The binder, an antibody Fv, covers an arginine-bearing helix of a DNA-binding protein from Betaproteobacteria, the methionine at that helix's end, the loop of small residues that follows, and a patch near the C-terminus.

Target sequence: MQTNDLAEKMLKEFGPLMGGEDLRRALGYRTSAALARAARMGAVGVAVFDIPNRRGKFALTVDVAAWLTSLRNRKV

Starting design: VH: QVQLVESGGGLVQPGGSLRLSCAASGLTVGNYLMNWVRQAPGKGLEWVSVILITGTIGYADSVKGRFTISRHNSKNTLYLEMNSLRPEDTAVYYCARYSADDDDDGDVWGQGTTVTVSS VL: DIQLTQSPSSLSASVGDRVTITCQASQDIGKDLNWYQQKPGKAPKLLIYDASTLATGVPSRFSASGSGTDFTFTISSLQPEDIATYYCQHPRYSPSNAYTFGGGTKVEIK

Co-folded model of the target and the binder:
Amino acid sequence: MQTNDLAEKMLKEFGPLMGGEDLRRALGYRTSAALARAARMGAVGVAVFDIPNRRGKFALTVDVAAWLTSLRNRKV
Amino acid sequence: QVQLVESGGGLVQPGGSLRLSCAASGLTVGNYLMNWVRQAPGKGLEWVSVILITGTIGYADSVKGRFTISRHNSKNTLYLEMNSLRPEDTAVYYCARYSADDDDDGDVWGQGTTVTVSS
Amino acid sequence: DIQLTQSPSSLSASVGDRVTITCQASQDIGKDLNWYQQKPGKAPKLLIYDASTLATGVPSRFSASGSGTDFTFTISSLQPEDIATYYCQHPRYSPSNAYTFGGGTKVEIK
Repeated sequence: MQTNDLAEKMLKEFGPLMGGEDLRRALGYRTSAALARAARMGAVGVAVFDIPNRRGKFALTVDVAAWLTSLRNRKV
Repeated sequence: QVQLVESGGGLVQPGGSLRLSCAASGLTVGNYLMNWVRQAPGKGLEWVSVILITGTIGYADSVKGRFTISRHNSKNTLYLEMNSLRPEDTAVYYCARYSADDDDDGDVWGQGTTVTVSS
Repeated sequence: DIQLTQSPSSLSASVGDRVTITCQASQDIGKDLNWYQQKPGKAPKLLIYDASTLATGVPSRFSASGSGTDFTFTISSLQPEDIATYYCQHPRYSPSNAYTFGGGTKVEIK
């Protein structure tokens, strides 16, 4: 399955949790400020969340992979 | 090129129901956070509801439990199902895609559809 | 919950006048504030985002500034086509108090 293949590759590279520059790059934001603004507005394509005692936004790697796969599979 | 067109407004009795539609062209509704905003006659803008890209939903307290936002990907259409309508729901209803960052084409708003709740 | 208070609620001015509108947030919102123009019978149009950045195609007579709780919107030289109601907006998601608009300021020509 397409999502399963990408998710497996990303899990191997990043582990189950993405944050920091890896998350920003995977979601396609040019700066951390741009990601932060999008997160406050609710415009990010995956669920992003805080972790206690850690800075920045995080997302599950499988969610990022699923979202990227859904964008690729749109034929527009 | 990018366009949102609302429809489904009309005159309805208190306690009645209406379903508003927002047909999109030049954008895919599932790729953006999509909103309903209303404006009562002679009044200001009031946010009503949002559906996020992720499917997470928000409702203003004044409509929670009575209104349901949804989207239909194959029809590229946003909906607002309104139940238990009250006179204070009388307004022009806009659908809108807010701009999220500098690279967007800016905001997109429809022209609005009028809902009148009256005996 | 965040509330936005605009002042004044309405004003009349002559063509060429400088017009100033204020918006106060109930708590610190940084620069997360937009300004909209709504002409009679039309949908709102975004003029300014991030407190001070002009949207594409917006005339340079429009400007805005502020951060935190106090924000100002200015038309440097009022034109006849600027007859509209102006709204500030805090463009943040919340499950029940999202994308909050101010009460609006109606601008008329004398």

HC and LC mark the binder's heavy and light chains, each numbered sequentially rather than by an antibody scheme. All structures and binding outcomes here are computational estimates, and none has been measured.

Round 1. LC Asp32, in CDR-L1, forms a salt bridge with target Arg40. What does LC D32Q do?

Prediction: Computed binding goes down sharply, and the starting design remains the reference, the best so far. The variant cannot be placed reliably on the target, but losing the negative charge beside Arg40 is a plausible cause.

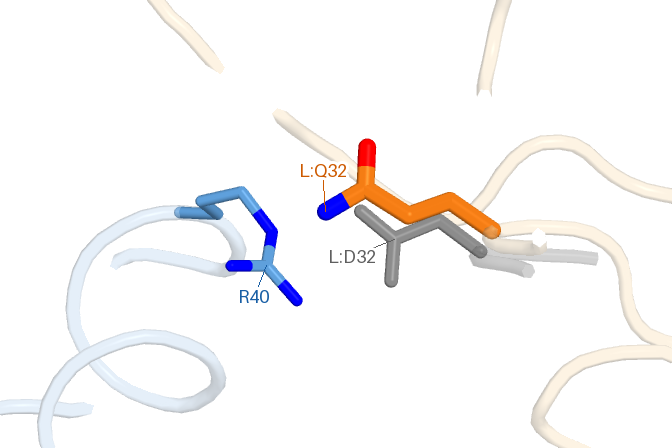
LC D32Q is overlaid on the earlier pose near target Arg40, with the old side chain gray, the new one orange and target residues blue. Throughout, dashed lines are the polar contacts of just the one model drawn; some don't hold up in repeat predictions, and the text doesn't count them.

Round 2. LC Tyr93, in CDR-L3, shares a backbone-to-backbone hydrogen bond with target Arg40. How does LC Y93W fare?

Prediction: It ranks far worse and yields no trustworthy pose. Tryptophan has the same backbone groups, so its bulkier ring may keep the loop from settling against the target.

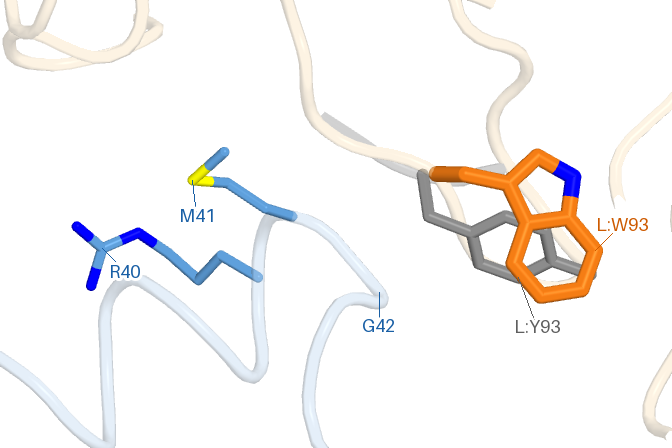
LC Y93W is shown with target Arg40, Met41 and Gly42.

Round 3. LC Asp32 pairs with target Arg40, while LC Arg92 in CDR-L3 grazes target Arg40 and Met41. What follows from LC D32E/R92D?

Prediction: Predicted affinity is much lower, and the binding geometry is uncertain. Glutamate keeps the charge but reaches farther, which might spoil the salt bridge, although the charge reversal at LC 92 could equally be responsible.

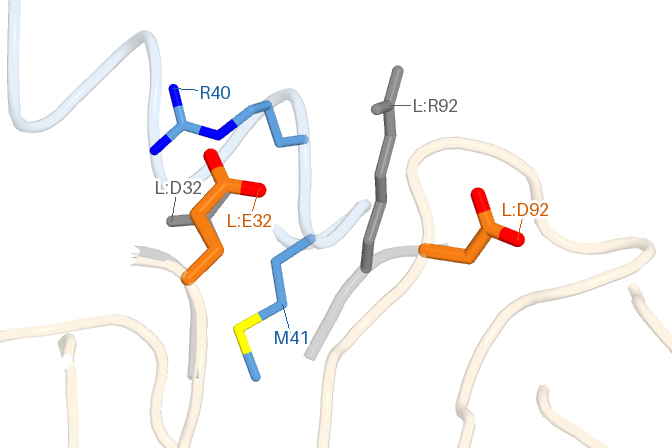
LC D32E/R92D is overlaid on the earlier pose beside target Arg40 and Met41.

Round 4. HC Asn31, in CDR-H1, hydrogen-bonds to target Arg74. What happens with HC N31W?

Prediction: The calculation strongly disfavors it and finds no dependable placement. Tryptophan lacks the side-chain oxygen that can accept a hydrogen bond from arginine, and it may also be too large here.

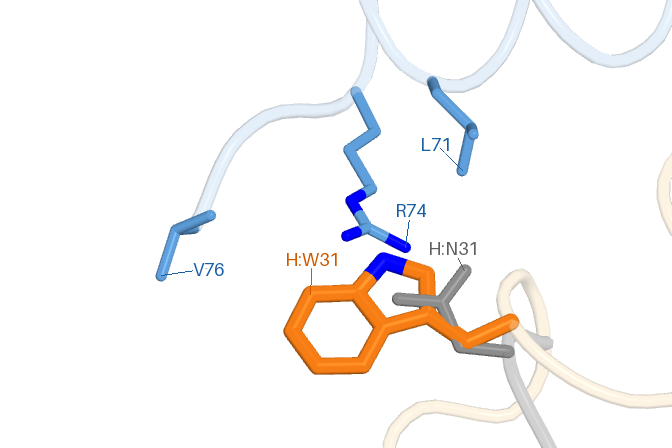
HC N31W appears with target Leu71, Arg74 and Val76.

Round 5. HC Thr28 in CDR-H1 has no consistent target contact, and LC Pro91 in CDR-L3 only brushes target Met41. How does HC T28Y/LC P91R compare with the reference?

Prediction: It ranks better and becomes the reference. HC Tyr28 rests against target Arg74, while LC Arg91 lightly meets target Arg40 and Met41. LC Tyr93 gains contact with Met41 as HC Leu33 loses it, LC Ser94 makes a backbone hydrogen bond to Arg40, and LC Arg92 comes close to that arginine's like charge. An aromatic ring suits arginine's flat charged group, and removing proline may let CDR-L3 adjust, but neither substitution can be credited alone.

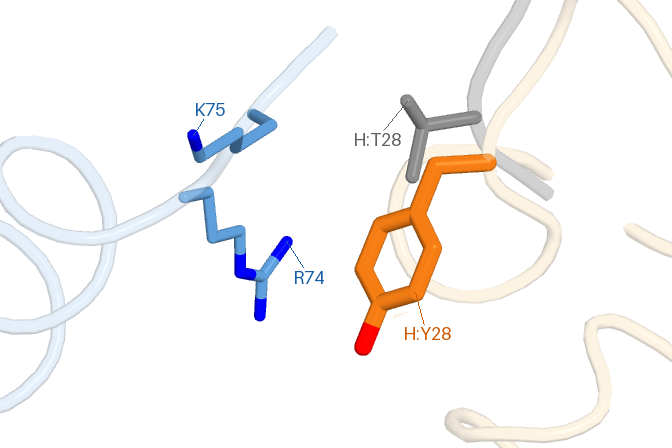
HC T28Y is shown with target Arg74 and Lys75.

Round 6. HC Ala100, in CDR-H3, lies just within reach of target Met41 and Ala43, and LC Asp32 still pairs with target Arg40. What is the effect of HC A100L/LC D32G?

Prediction: Computed binding goes far down, with no credible pose to inspect. Glycine cannot form the salt bridge, which fits the earlier losses involving LC 32, though leucine could also crowd Met41.

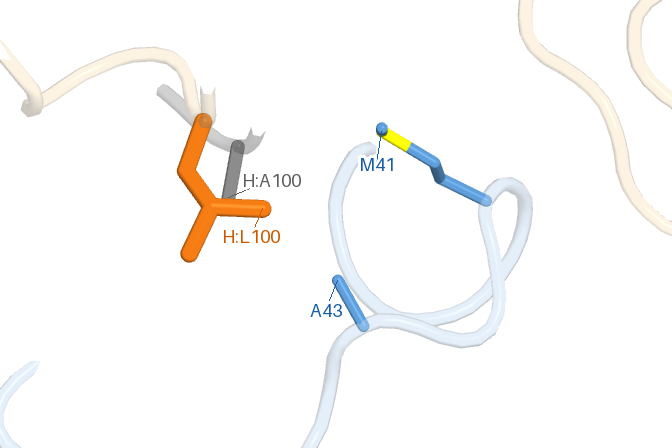
HC A100L is drawn beside target Met41 and Ala43.

Round 7. HC Leu33 in CDR-H1 sits against target Ala43, while LC Ser94 contacts target Arg40 and bonds to its backbone. Where does HC L33Y/LC S94Y rank?

Prediction: Far worse than the reference. The new contacts cannot be assigned with confidence, but either ring might be too bulky for so close an approach.

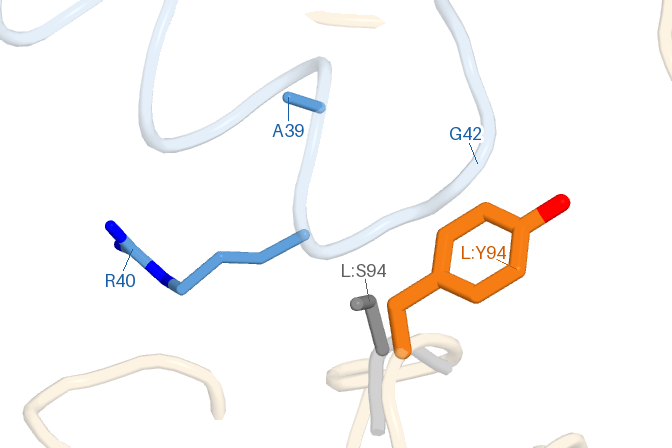
LC S94Y appears with target Ala39, Arg40 and Gly42.

Round 8. HC Asp101 in CDR-H3 skims target Arg37, and LC Tyr93 holds the backbone of target Arg40 while lying against Met41 and Gly42. What does HC D101T/LC Y93R bring?

Prediction: Predicted affinity is lower. HC Thr101 makes no lasting contact, whereas LC Arg93 keeps the tyrosine's partners. LC Ser94 loses its hold on target Arg40, and HC Leu33 regains target Met41. Both substitutions make the binder more positive, which may suit this arginine-rich surface poorly.

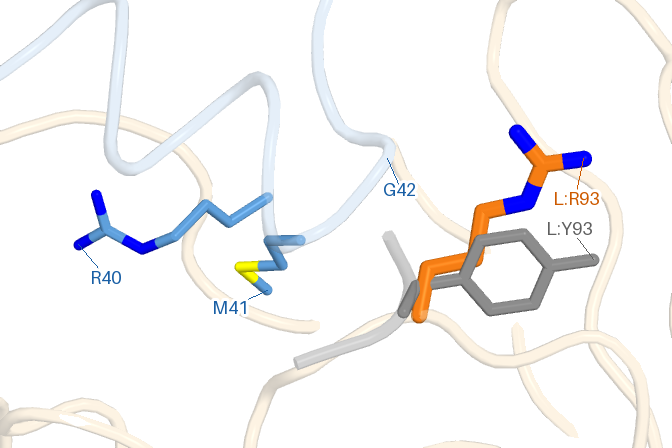
LC Y93R is shown with target Arg40, Met41 and Gly42.

Round 9. In CDR-H2, HC Leu52 lies against target Gly42, and HC Ile53 against target Ala43 and Gly45. How does the calculation treat HC L52T/I53P?

Prediction: The pair is favored and joins the reference. HC Thr52 only grazes Gly42, HC Pro53 keeps Ala43, and HC Leu33 returns to target Met41. HC Asn31 loses its hydrogen bond to target Arg74, and LC Ser94 releases target Arg40. These contacts do not readily explain the gain. Proline may steady the loop, or a smaller residue at HC 52 may ease the fit.

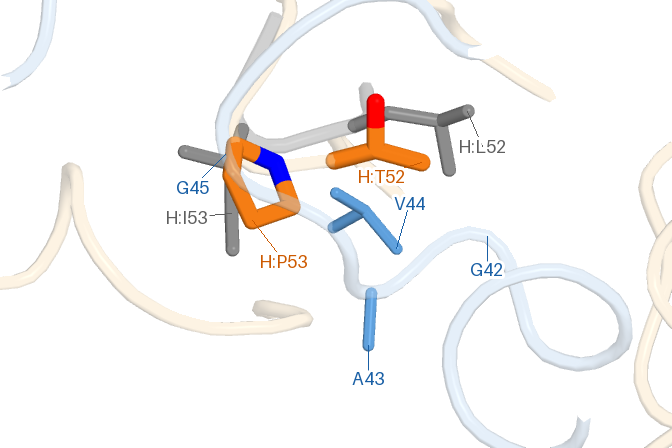
HC L52T/I53P is drawn with target Gly42, Ala43, Val44 and Gly45.

Round 10. HC Leu33 now contacts target Met41 and Ala43, and HC Ser99 in CDR-H3 just reaches Met41. What comes of HC L33Y/S99G?

Prediction: It is heavily disfavored by the calculation, and no reliable complex emerges. Both variants carrying HC Tyr33 fare badly, suggesting limited room there. Neither isolates that substitution, however, and glycine could loosen CDR-H3.

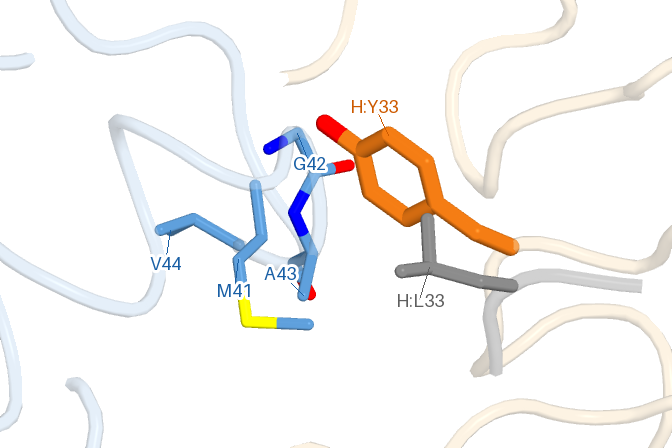
HC L33Y is overlaid on the earlier pose with target Met41, Gly42, Ala43 and Val44.

Round 11. HC Asn31 now lightly touches target Leu71 and Arg74, and HC Pro53 rests on target Ala43. Which way does HC N31E/P53I move computed binding?

Prediction: It goes down steeply. Yet HC Glu31 lies against target Arg74 and forms a salt bridge with it, HC Ile53 meets target Ala43 and Gly45, and HC Thr54 also reaches Gly45. The contacts do not account for the drop. Losing proline's restraint is one possibility, and a poor fit for the longer glutamate is another.

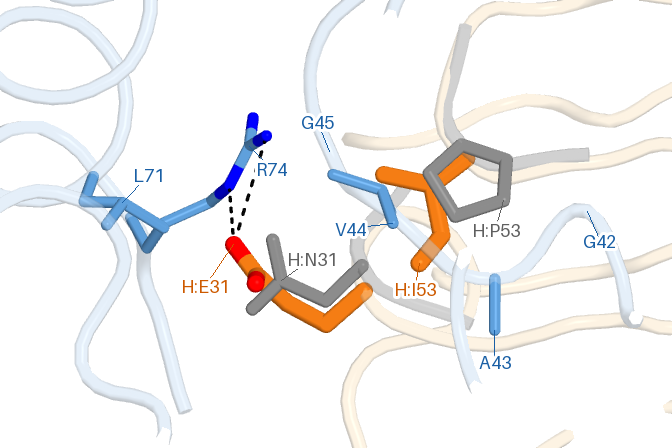
HC N31E/P53I is shown with target Gly42 through Gly45, Leu71 and Arg74.

Round 12. HC Tyr32, in CDR-H1, makes no consistent contact with the target. What does HC Y32N do?

Prediction: Predicted affinity is higher, and the substitution is carried forward. HC Asn32 has no steady contact either, but HC Asn31 recovers its hydrogen bond to target Arg74, and LC Tyr99 settles against target Met41. Packing is lost between LC Arg92 and target Arg40, and between LC Tyr93 and target Gly42. The benefit is probably indirect, with the smaller residue perhaps letting CDR-H1 position its neighbors better.

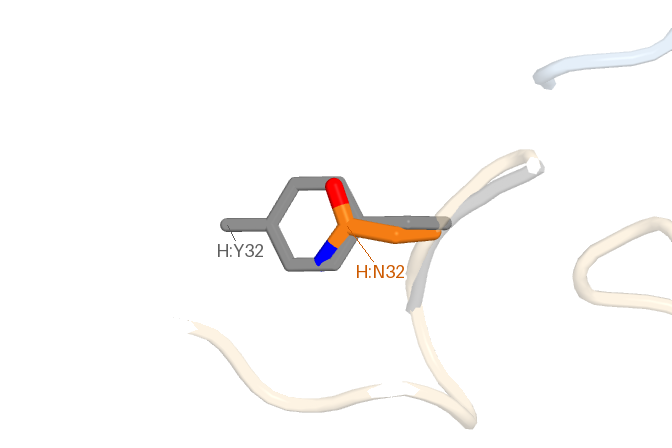
HC Y32N is shown with no target residue near enough to draw.

Round 13. HC Gly106, in CDR-H3, has no regular partner on the target. How does HC G106N fare?

Prediction: It ranks about the same, so the reference stands. HC Asn106 finds no steady partner either, and LC Tyr99 loses its packing against target Met41 at no evident cost. The position probably lies too far out to matter much.

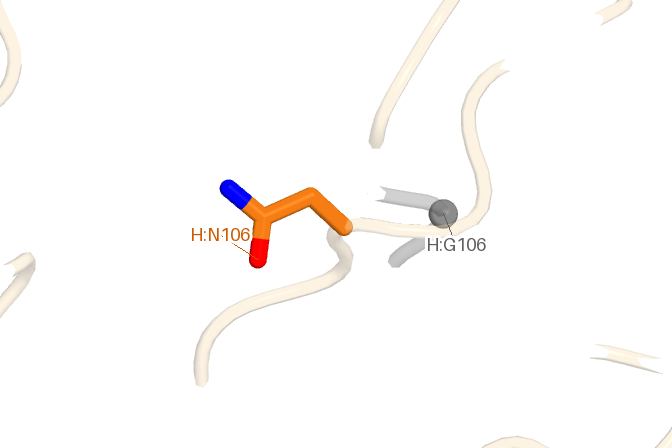
HC G106N is shown without target residues, none being close enough.

Round 14. LC Ala55, in CDR-L2, lacks any persistent target contact. What is expected of LC A55L?

Prediction: Computed binding is essentially unchanged, and the substitution is not kept. Leucine adds no contact, so its extra nonpolar surface presumably has nothing on the target to cover.

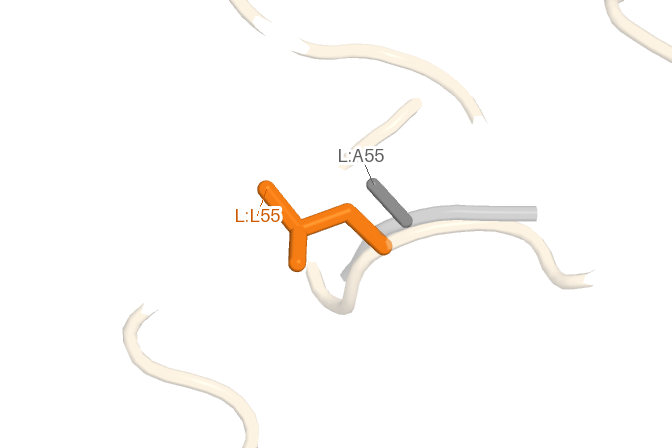
LC A55L appears with no target residue within drawing range.

Round 15. HC Thr52 brushes target Gly42, and HC Ser99 brushes target Met41. Where does HC T52S/S99A rank?

Prediction: It ranks worse, leaving the reference in place. Both light contacts persist and so offer no explanation. The lost threonine methyl or serine hydroxyl may help shape the binder's own loops.

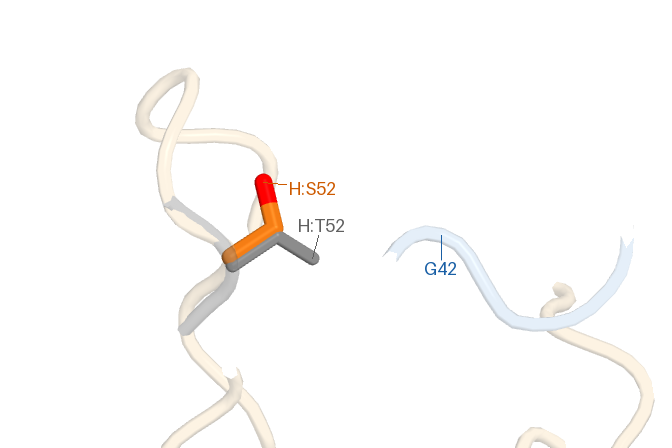
HC T52S is drawn with target Gly42.

The best design overall is the reference from round 12, which carries HC T28Y/Y32N/L52T/I53P and LC P91R. It ranks far better than the start, and its interface is predicted with moderate confidence.

Final design: VH: QVQLVESGGGLVQPGGSLRLSCAASGLYVGNNLMNWVRQAPGKGLEWVSVITPTGTIGYADSVKGRFTISRHNSKNTLYLEMNSLRPEDTAVYYCARYSADDDDDGDVWGQGTTVTVSS VL: DIQLTQSPSSLSASVGDRVTITCQASQDIGKDLNWYQQKPGKAPKLLIYDASTLATGVPSRFSASGSGTDFTFTISSLQPEDIATYYCQHRRYSPSNAYTFGGGTKVEIK

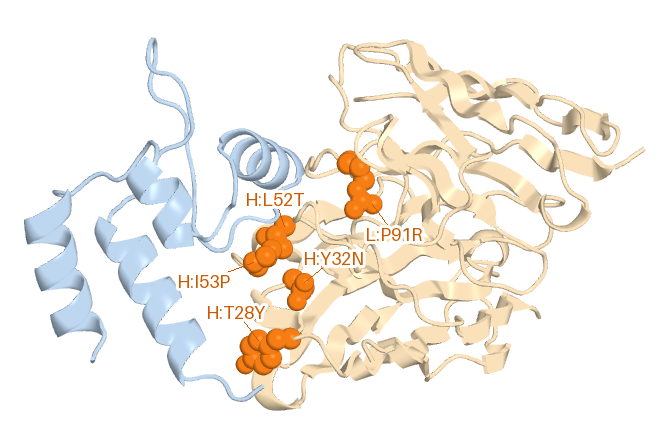
The final complex has the target in pale blue, the binder in pale orange, and side chains that differ from the start as orange spheres.

The predictions favor a binder that meets the target's helix arginines with acidic side chains: LC Asp32 for Arg40, and LC Asp50 and HC Asp102 for Arg37. Target Arg74 is served by an aromatic ring at HC 28 and a small, neutral hydrogen-bonding residue at HC 31. Target Met41 is surrounded by HC Leu33 and LC Arg91, Tyr93 and Tyr99, with these two tyrosine residues also bonding to the target backbone at Arg40 and Met41, respectively. The target's smaller residues suit compact partners: HC Ala100 on Ala38, HC Pro53 on Ala43, and HC Thr54 on Gly45 and Val46. Asparagine at HC 32 appears to help indirectly, while HC Tyr28 with LC Arg91, and HC Thr52 with Pro53, are supported only as pairs.

The calculation disfavors tryptophan at HC 31 or LC 93 and every tested variant that replaces LC Asp32. Paired substitutions also suggest caution with extra bulk at HC 33, HC 100 or LC 94, with arginine at LC 93, and with trimming HC Thr52 and Ser99. Added contacts, even a salt bridge, do not guarantee higher predicted affinity on this surface, where the fit of the loops appears to matter as well.